# FlgN: nanobody variants at the helical site

The most distinctive residue in this site is a tyrosine, the only aromatic side chain in a patch built mostly from leucines, glutamines and charged residues. The patch lies along helices, with a short loop at one side, on the flagellar biosynthesis protein FlgN from Natroniella. FlgN proteins are known as export chaperones for flagellar hook-associated proteins. The sequence used may be one domain of the full protein.

The binder is a nanobody, a single antibody domain that reaches its target mainly through three loops, CDR1, CDR2 and CDR3. Structures and outcomes on this page are all computed: the verdicts reflect predicted interface quality, and no experiment stands behind them.

Target, FlgN: MLKSEEEKIEQLKKQVDLYQELVELVEEEQELLKQGQQTVELKDEQREIRDEIAGIDLKFNLSQGDKLKLMAQSDDEKLKQLKPTLQKLYDLEKENQELVTSD

Starting nanobody: QVQLQESGGGLVQPGGSLRLSCAASGSIDGFDEMGWYRQVPGKERELVATIDDLGFQAFADSARGRFTISRGNAKNTVYLQMNNLKPEDTAVYYCWSFTVDEDLEETWGQGTQVTVSS

Co-folded model of the target and the binder:
Amino acid sequence: MLKSEEEKIEQLKKQVDLYQELVELVEEEQELLKQGQQTVELKDEQREIRDEIAGIDLKFNLSQGDKLKLMAQSDDEKLKQLKPTLQKLYDLEKENQELVTSD
Amino acid sequence: QVQLQESGGGLVQPGGSLRLSCAASGSIDGFDEMGWYRQVPGKERELVATIDDLGFQAFADSARGRFTISRGNAKNTVYLQMNNLKPEDTAVYYCWSFTVDEDLEETWGQGTQVTVSS
């Protein structure tokens, strides 16, 4: 494994943690939406995490496809969580968009 | 299957502006993210800007403050407005998209040349 790929893998593991934290916040947002409550502060927290993720993408020049390739090349248990975490995140976001439009 | 087609590239003087457009065609249910990368010959493709379905945007430092990104009404189109262009912005610009479903898929356009020169 190249030295630069090792660094990218470590940063990608950090991103998996950030994506998992984001999932938790988006799940909390969904509960507020079901209750008809405002979500502004929670969306601000989500934006901060998205900014951190984007910062890593920019610094290490990672497309989402690059992340999937790195995941496939590694046996790391954290990296195995990337795909299901992204799938859950985007599913939750689509569900929340539906809750907003059906309000 | 899904194809991305860029337009709007060309030759412009330093300080000028260009607007790039990208349209997706084929079997499309929408994209979770879309954006723009660029490539100078002999170098890696690099991120310029992205936008997701929620409107979250990311910009490379070289683009921040000069470029804006937006999606069209149909969600299968993305635009890059480039202002105050510099010779360093000369590159082939590629539309990029990412879709999350049972498989995670990345799609690239064919590229459009942007040349900033006097």

Residues are numbered sequentially along each chain, not by an antibody scheme.

The tyrosine is the target's Y90. In the starting model, the binder's D32 and E33 (CDR1) and V100 (CDR3) met it, and D32 also formed a salt bridge with the target's K94. CDR3 covered the greasy part of the site: L104 lay against L68, K83, L86 and Q87, while F98 rested on Q64 and L68. CDR2 reached the far ends, with F56 on R50, D51 and A54, and L54 on E93 and Q97. E106, late in CDR3, held the loop residues S63 and G65. Each variant below was compared with the reference, meaning the best design up to that point.

## E33Q

This variant changed E33, in CDR1, to glutamine. Predicted affinity decreased, and the reference stayed as it was.

E33 had hydrogen-bonded to the target's Y90. Q33 lost that bond and came only loosely near Q64. Its neighbor D32 let go of both Y90 and K94, while F31 moved onto Y90. Glutamine is about the size of glutamate and can also hydrogen-bond, so the missing negative charge is the likelier reason for the drop.

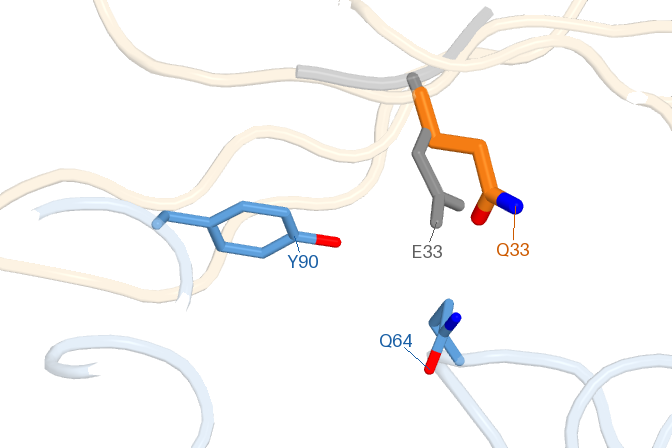
Close-up of E33Q, with the old side chain in gray, the new one in orange and the target's Q64 and Y90 in blue. Each close-up shows one of several predicted models, with close polar atoms joined by dashes; the text counts only contacts that most of the models share.

## F98Y/V100R

Two CDR3 residues changed together: F98 to tyrosine, which adds a hydroxyl to the ring, and V100 to arginine, which swaps a small greasy side chain for a long charged one. Predicted affinity decreased sharply, so neither change was carried forward.

Y98 stayed on the target's Q64 but lost L68. R100 kept its packing on Y90 and gained a salt bridge with E93, while V100's contact with Q87 and its backbone hydrogen bond to K94 disappeared. Elsewhere, D32 lost its salt bridge with K94, and L54 came away from E93 and Q97. The new charge pair probably did not make up for these losses. The variant cannot show which change did more harm.

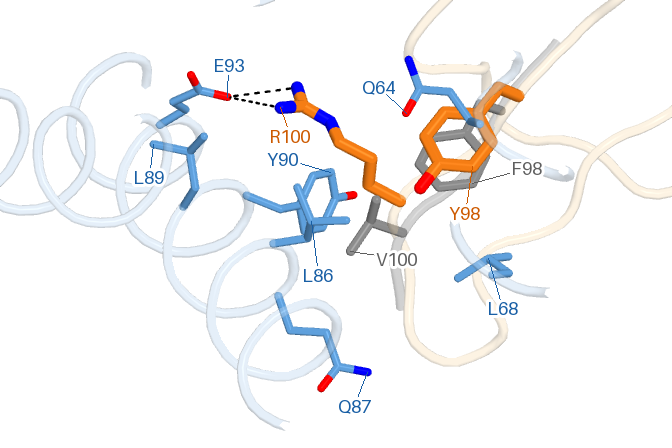
Close-up of F98Y/V100R with the target's Q64, L68, L86, Q87, L89, Y90 and E93.

## D53S

D53, in CDR2, became serine, a shorter side chain with no charge. Predicted affinity fell, and the reference was kept.

D53 had touched the target through its backbone, which hydrogen-bonded to Q97. S53 sat only loosely near Y90 and Q97. The neighboring D52 gained a salt bridge with R50 but also came close to E93, which carries the same charge. In CDR3, D101 and E102 lost their backbone hydrogen bonds to Q87, and L104 lost L68, though V100 picked up L86. The aspartate side chain itself made no listed contact, so the contacts only partly explain the result.

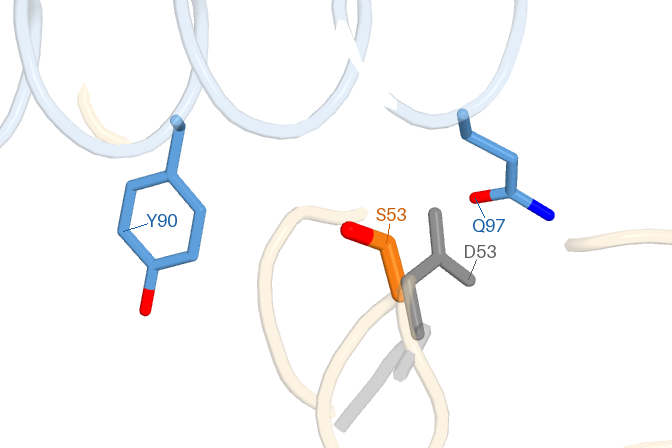
Close-up of D53S with the target's Y90 and Q97.

## F56N

F56, in CDR2, was changed to asparagine, trading an aromatic ring for a small polar side chain. The variant had lower predicted affinity than the reference and was set aside.

The ring had packed on the target's R50, D51 and A54. N56 kept no more than a loose approach to R50, and no other contact changed. The likely reason is simple: asparagine was too small to cover the surface that the ring had covered, and its polar group found no partner to compensate.

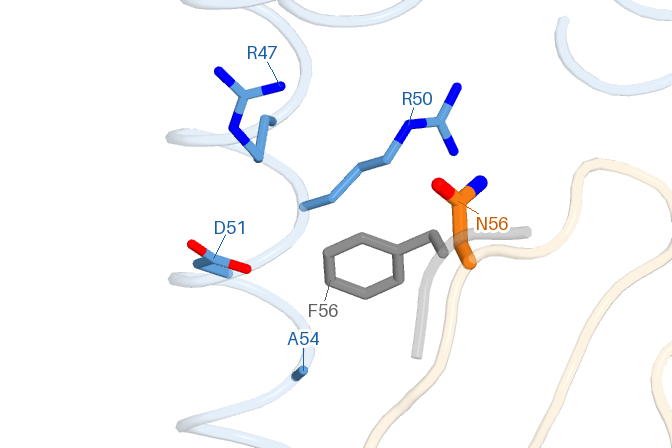
Close-up of F56N with the target's R47, R50, D51 and A54.

## E33G/V100G

Here E33 in CDR1 and V100 in CDR3 both became glycine, which removes their side chains. The predicted affinity dropped by a large margin, and the reference did not change.

G33 had no lasting contact with the target, where E33 had bonded to Y90. G100 came only loosely near K83, where V100 had packed on Q87 and Y90 and bonded to K94 through its backbone. The whole binder also shifted on the target: D32 lost Y90 and K94, L54 lost Q97, and D53 moved onto Y90. Removing two side chains that met Y90 probably weakened the hold on the original placement, but their shares cannot be separated.

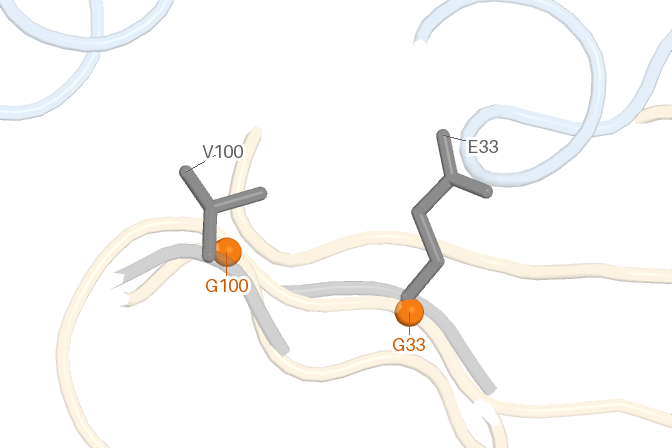
Close-up of E33G/V100G, with the old binder laid onto the new pose and no target residue close enough to be drawn.

## F98W/L104I

Both changes were in CDR3 and both kept the side chains greasy: F98 to the larger tryptophan, and L104 to isoleucine, which has the same size but a different branching. Predicted affinity went down strongly, and the reference stood.

W98 held Q64 and exchanged L68 for L86. I104 kept L68 and K83 but lost L86 and Q87. D32 again lost Y90 and K94, even as F31 reached Y90, D52 paired with R50 and E106 bonded to the backbone of Q64. A different fit in the greasy part of the site may be to blame, but this pair alone does not say which change caused it.

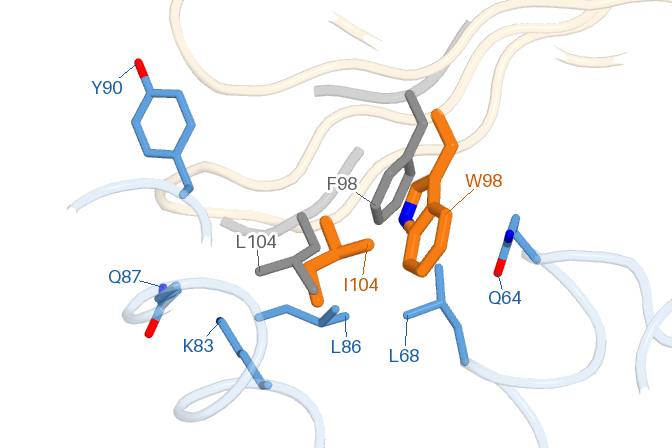
Close-up of F98W/L104I with the target's Q64, L68, K83, L86, Q87 and Y90.

## F98W

This variant made the tryptophan change at F98 on its own, with L104 left in place. It too had much lower predicted affinity, so phenylalanine remained in the reference.

W98 packed on the target's Q64, L86 and Y90, giving up only L68. Nearby, L104 lost Q87, and the backbone hydrogen bonds from D101 and E102 to Q87 were gone. Tryptophan therefore sufficed for a large drop without any help from L104I. Its extra bulk probably disturbed the way CDR3 settled, despite the added contact with Y90.

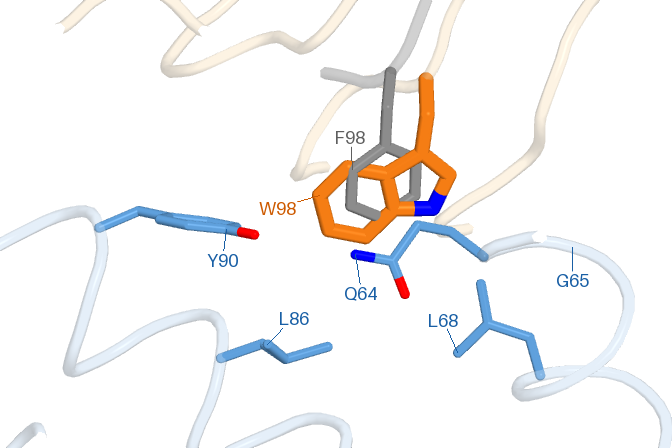
Close-up of F98W with the target's Q64, G65, L68, L86 and Y90.

## V100L

V100, in the middle of CDR3, became leucine, a slightly larger greasy residue. Predicted affinity decreased, and valine was retained.

By contacts alone the change looked generous: L100 packed on K83 and L86 as well as on Q87 and Y90. The costs lay around it. Residue 100 lost its backbone bond to K94, D101 and E102 lost theirs to Q87, and L104 lost K83. D52 gained R50 but sat close to the like-charged E93, and F98 gained Y90. The extra size probably suited this tight stretch of loop less well, which shows that more packing at one residue need not mean a better interface.

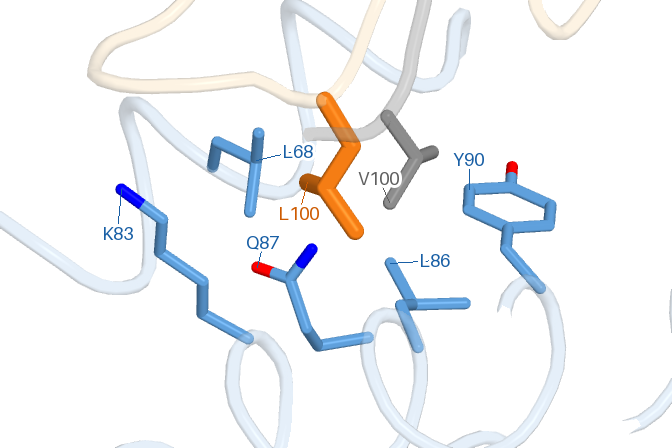
Close-up of V100L with the target's L68, K83, L86, Q87 and Y90.

## I28T/F56Y

I28, in CDR1, became threonine, and F56, in CDR2, became tyrosine, which keeps the ring and adds a hydroxyl. Predicted affinity increased, and this variant became the new reference.

Residue 28 had no steady contact with the target before or after. Y56 still packed on R50 and now hydrogen-bonded to the side chain of D51 and to the backbone of R50 and D51, although the packing on D51 and A54 was no longer present. D103 gained a salt bridge with K83, and W108 packed on S63. A ring that can also hydrogen-bond plausibly suits this polar end of the site. Since the changes came together, a contribution from T28 cannot be ruled out.

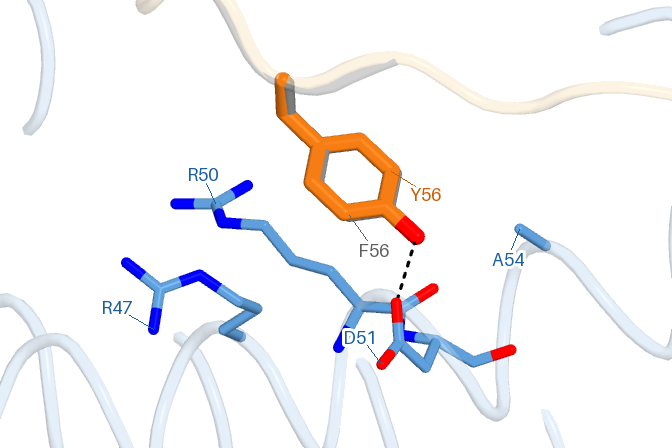
Close-up of F56Y, from the I28T/F56Y variant, with the target's R47, R50, D51 and A54.

## Y56V/F98Y

Starting from the new reference, Y56 in CDR2 became valine and F98 in CDR3 became tyrosine. Predicted affinity decreased greatly, and both original residues were kept.

In the reference, Y56 held R50 and D51, and F98 packed on Q64. For the variant, the model gave no binding arrangement that could be trusted, so its new contacts cannot be read. Valine has neither a ring nor a hydroxyl, which probably left the R50 and D51 end poorly held. How much Y98 added to the loss is unknown.

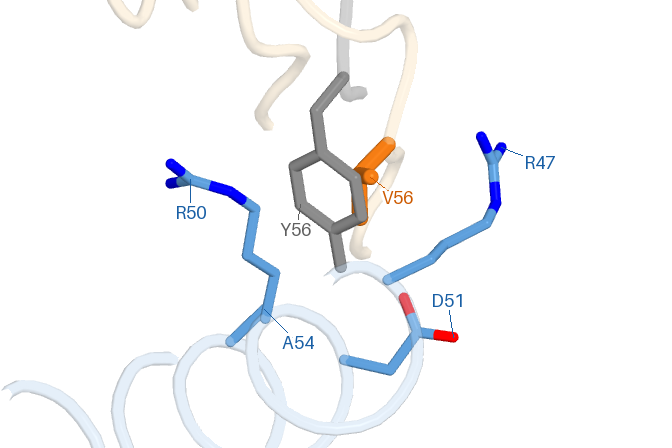
Close-up of Y56V, from the Y56V/F98Y variant, with the target's R47, R50, D51 and A54.

## Y56G

This variant changed Y56 alone, to glycine. The result was a large decrease in predicted affinity, and the reference held.

G56 had no steady contact with the target, so the packing on R50 and the hydrogen bonds to R50 and D51 all vanished. The effects spread: E33 lost its bonds to Q64 and Y90, and W108 lost S63. With no other change to share the blame, the drop points to the side chain at 56 as an important anchor, probably through both its ring and its polar group.

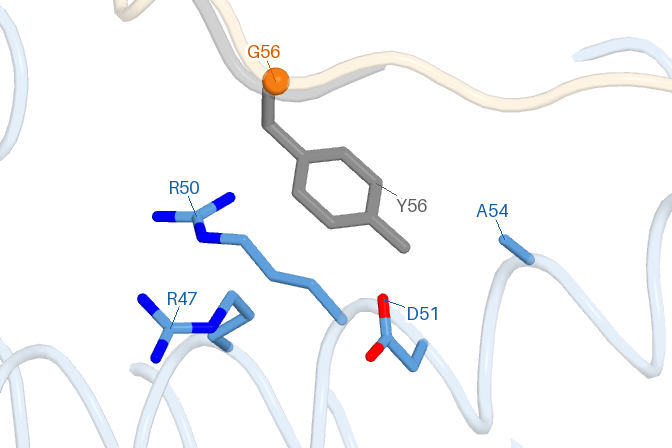
Close-up of Y56G with the target's R47, R50, D51 and A54.

## L104F

L104, in CDR3, became phenylalanine, a larger and flatter greasy residue. Predicted affinity rose, and the variant replaced the reference.

F104 packed on the same target residues as L104 had: L68, K83, L86 and Q87. V100 gained L86, and D101 formed a salt bridge with K94. D101 and E102 lost their backbone bonds to Q87, yet the prediction still improved, so losing those bonds was not decisive here. The aromatic ring probably covered the greasy surface around L68 and L86 more fully.

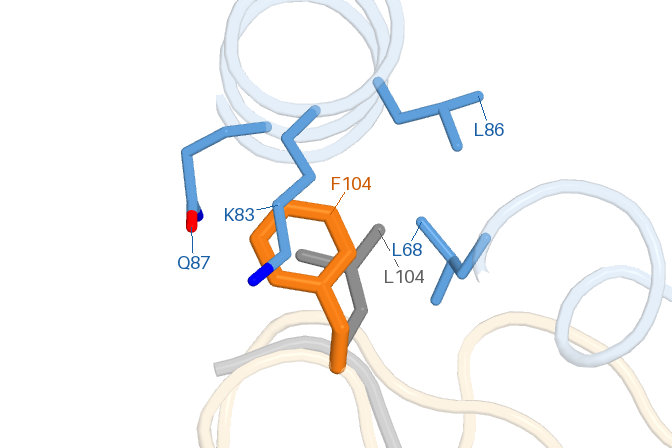
Close-up of L104F with the target's L68, K83, L86 and Q87.

## L54N

L54, in CDR2, was changed to asparagine, replacing a greasy side chain with a polar one. Predicted affinity was essentially unchanged, and the reference kept its leucine.

L54 had packed on the target's E93 and Q97. N54 hydrogen-bonded to the same two residues, and D53 also gained a hydrogen bond to Q97. Since E93 and Q97 are polar but have carbon chains that can be packed against, either kind of side chain could plausibly serve here, with bonding traded for packing.

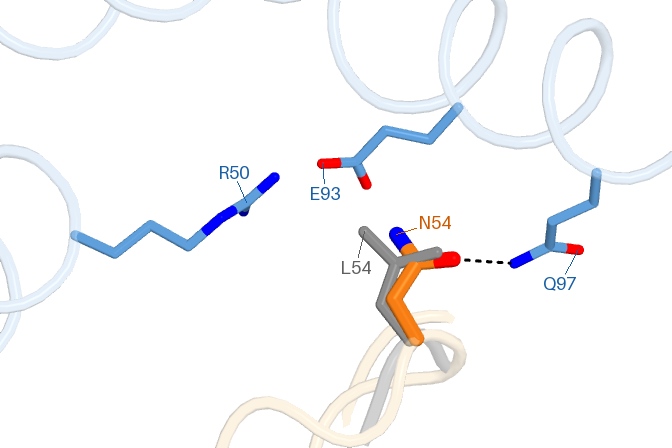
Close-up of L54N with the target's R50, E93 and Q97.

## E106S

E106, near the end of CDR3, became serine, which is shorter and carries no charge. Predicted affinity suffered a large decrease, and glutamate stayed.

E106 had hydrogen-bonded to S63 and to the backbone of G65, and had packed on G65. With serine, the model no longer settled on a dependable way to bind, so no replacement contacts can be described. Serine can hydrogen-bond too, but it is probably too short to do what the glutamate did on this loop.

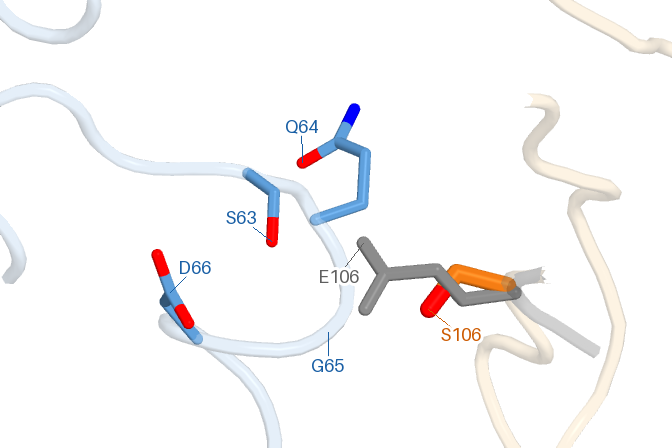
Close-up of E106S, with the variant laid onto the earlier design's pose, and the target's S63, Q64, G65 and D66.

## Y56I/V100A

Y56 in CDR2 became isoleucine, and V100 in CDR3 became alanine. Predicted affinity fell heavily, so neither change was adopted.

In the reference, Y56 packed on R47 and R50 and hydrogen-bonded to D51 and to the backbone of R50 and D51. I56 kept only the packing on R50. A100 still touched Y90 and gained a backbone bond to Q87, but lost its packing on L86 and Q87. F98 gained L68 and Y90, and R45 gained a backbone bond to N61, while E33 lost Q64 and L47 lost D57. Isoleucine cannot replace tyrosine's hydrogen bonds, a likely part of the loss. The share due to alanine remains open.

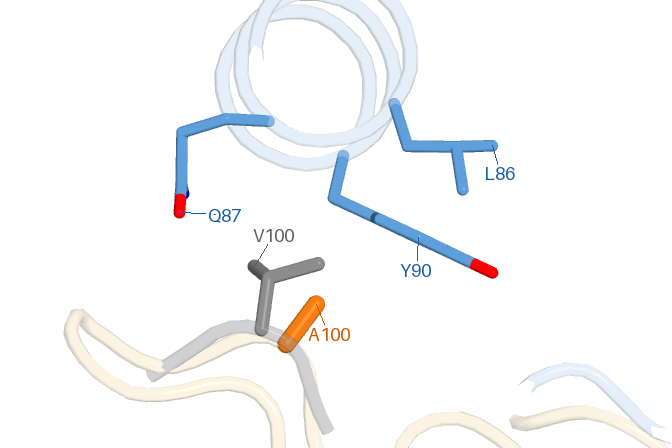
Close-up of V100A, from the Y56I/V100A variant, with the target's L86, Q87 and Y90.

## V100F

V100 in CDR3 was changed to phenylalanine, placing an aromatic ring near the target's own Y90. Predicted affinity decreased, and valine stayed in the reference.

F100 kept Y90 and reached Q64, but gave up L86 and Q87. F31 moved onto Y90 and F98 gained L68, while D32 lost both Y90 and K94 and E33 lost its bond to Y90. The ring was probably too large for this position, pushing CDR1 out of its earlier arrangement.

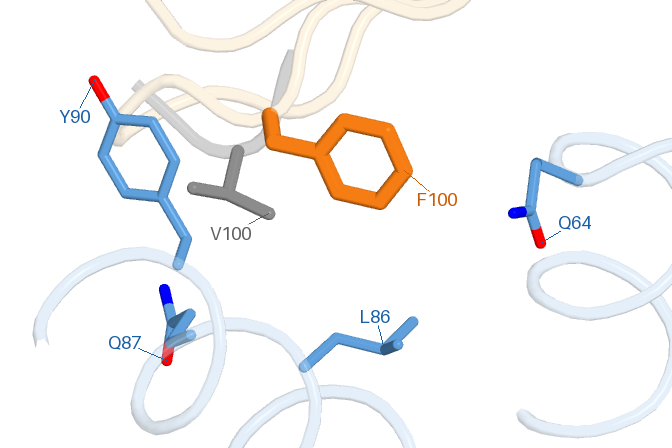
Close-up of V100F with the target's Q64, L86, Q87 and Y90.

## E33R/D53E

E33 in CDR1 became arginine, reversing its charge, and D53 in CDR2 became glutamate, which keeps the charge on a longer side chain. Predicted affinity dropped steeply, and the reference was unchanged.

E33 had bonded to Q64 and Y90 and packed on Y90; R33 came only loosely near Q64. E53 did gain a salt bridge with K94 and a backbone bond to Q97. However, D32 lost Y90 and K94 and ended up near the like-charged E93, and L47 lost D57. New bonds from G30 to Y90 and from E44 to N61 did not rescue the prediction. The reversed charge at 33 probably hurt, though the effect of D53E was not isolated.

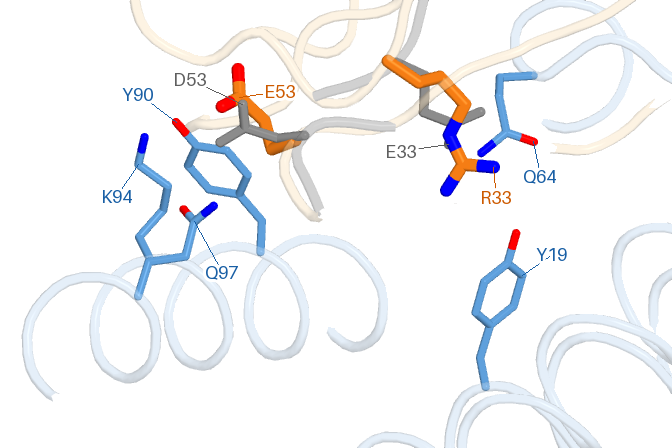
Close-up of E33R/D53E with the target's Y19, Q64, Y90, K94 and Q97.

## The best design

The best design was the L104F variant, which also carried I28T and F56Y. Its predicted affinity was far higher than that of the starting nanobody, and its modelled interface was confident.

Final nanobody: QVQLQESGGGLVQPGGSLRLSCAASGSTDGFDEMGWYRQVPGKERELVATIDDLGYQAFADSARGRFTISRGNAKNTVYLQMNNLKPEDTAVYYCWSFTVDEDFEETWGQGTQVTVSS

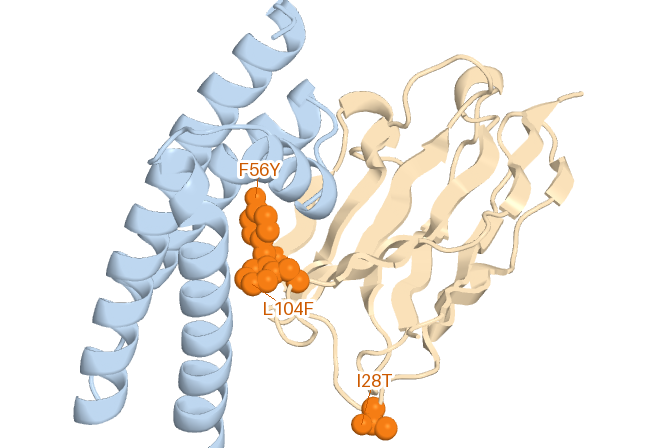
The whole final complex, with the target in pale blue, the binder in pale orange and the side chains that differ from the start as orange spheres.

## What this target wants from a binder

The predictions favor a binder that grips both ends of the site and fills the greasy middle without overcrowding it. At 56, they favor tyrosine, whose ring packs on R47 and R50 while its polar group bonds around R50 and D51. Glycine alone and asparagine alone both lost ground there, and valine and isoleucine did so in combinations.

At 104, a large, flat, greasy side chain suits L68, K83, L86 and Q87, with phenylalanine favored over leucine. At 98, phenylalanine is the safe choice: tryptophan alone was costly, and tyrosine appeared only in losing pairs. At 100, valine fits best so far. Leucine and phenylalanine each lowered the prediction, while glycine, alanine and arginine were tested only alongside other changes.

Around Y90 and K94, the predictions favor acidic residues in CDR1. E33 should stay negatively charged, and D32, though never changed itself, often lost its contacts in weaker variants. E106 matters for holding S63 and G65, and serine is a poor substitute. D53 is best left alone, although its contacts do not fully say why. Position 54 is more tolerant, accepting leucine or asparagine beside E93 and Q97.

The main things to avoid are small side chains at 56, extra bulk at 98 or 100, and loss or reversal of the charge at 33. A new salt bridge or a longer reach is not enough by itself: several variants gained such contacts and still fell behind because the surrounding interface changed.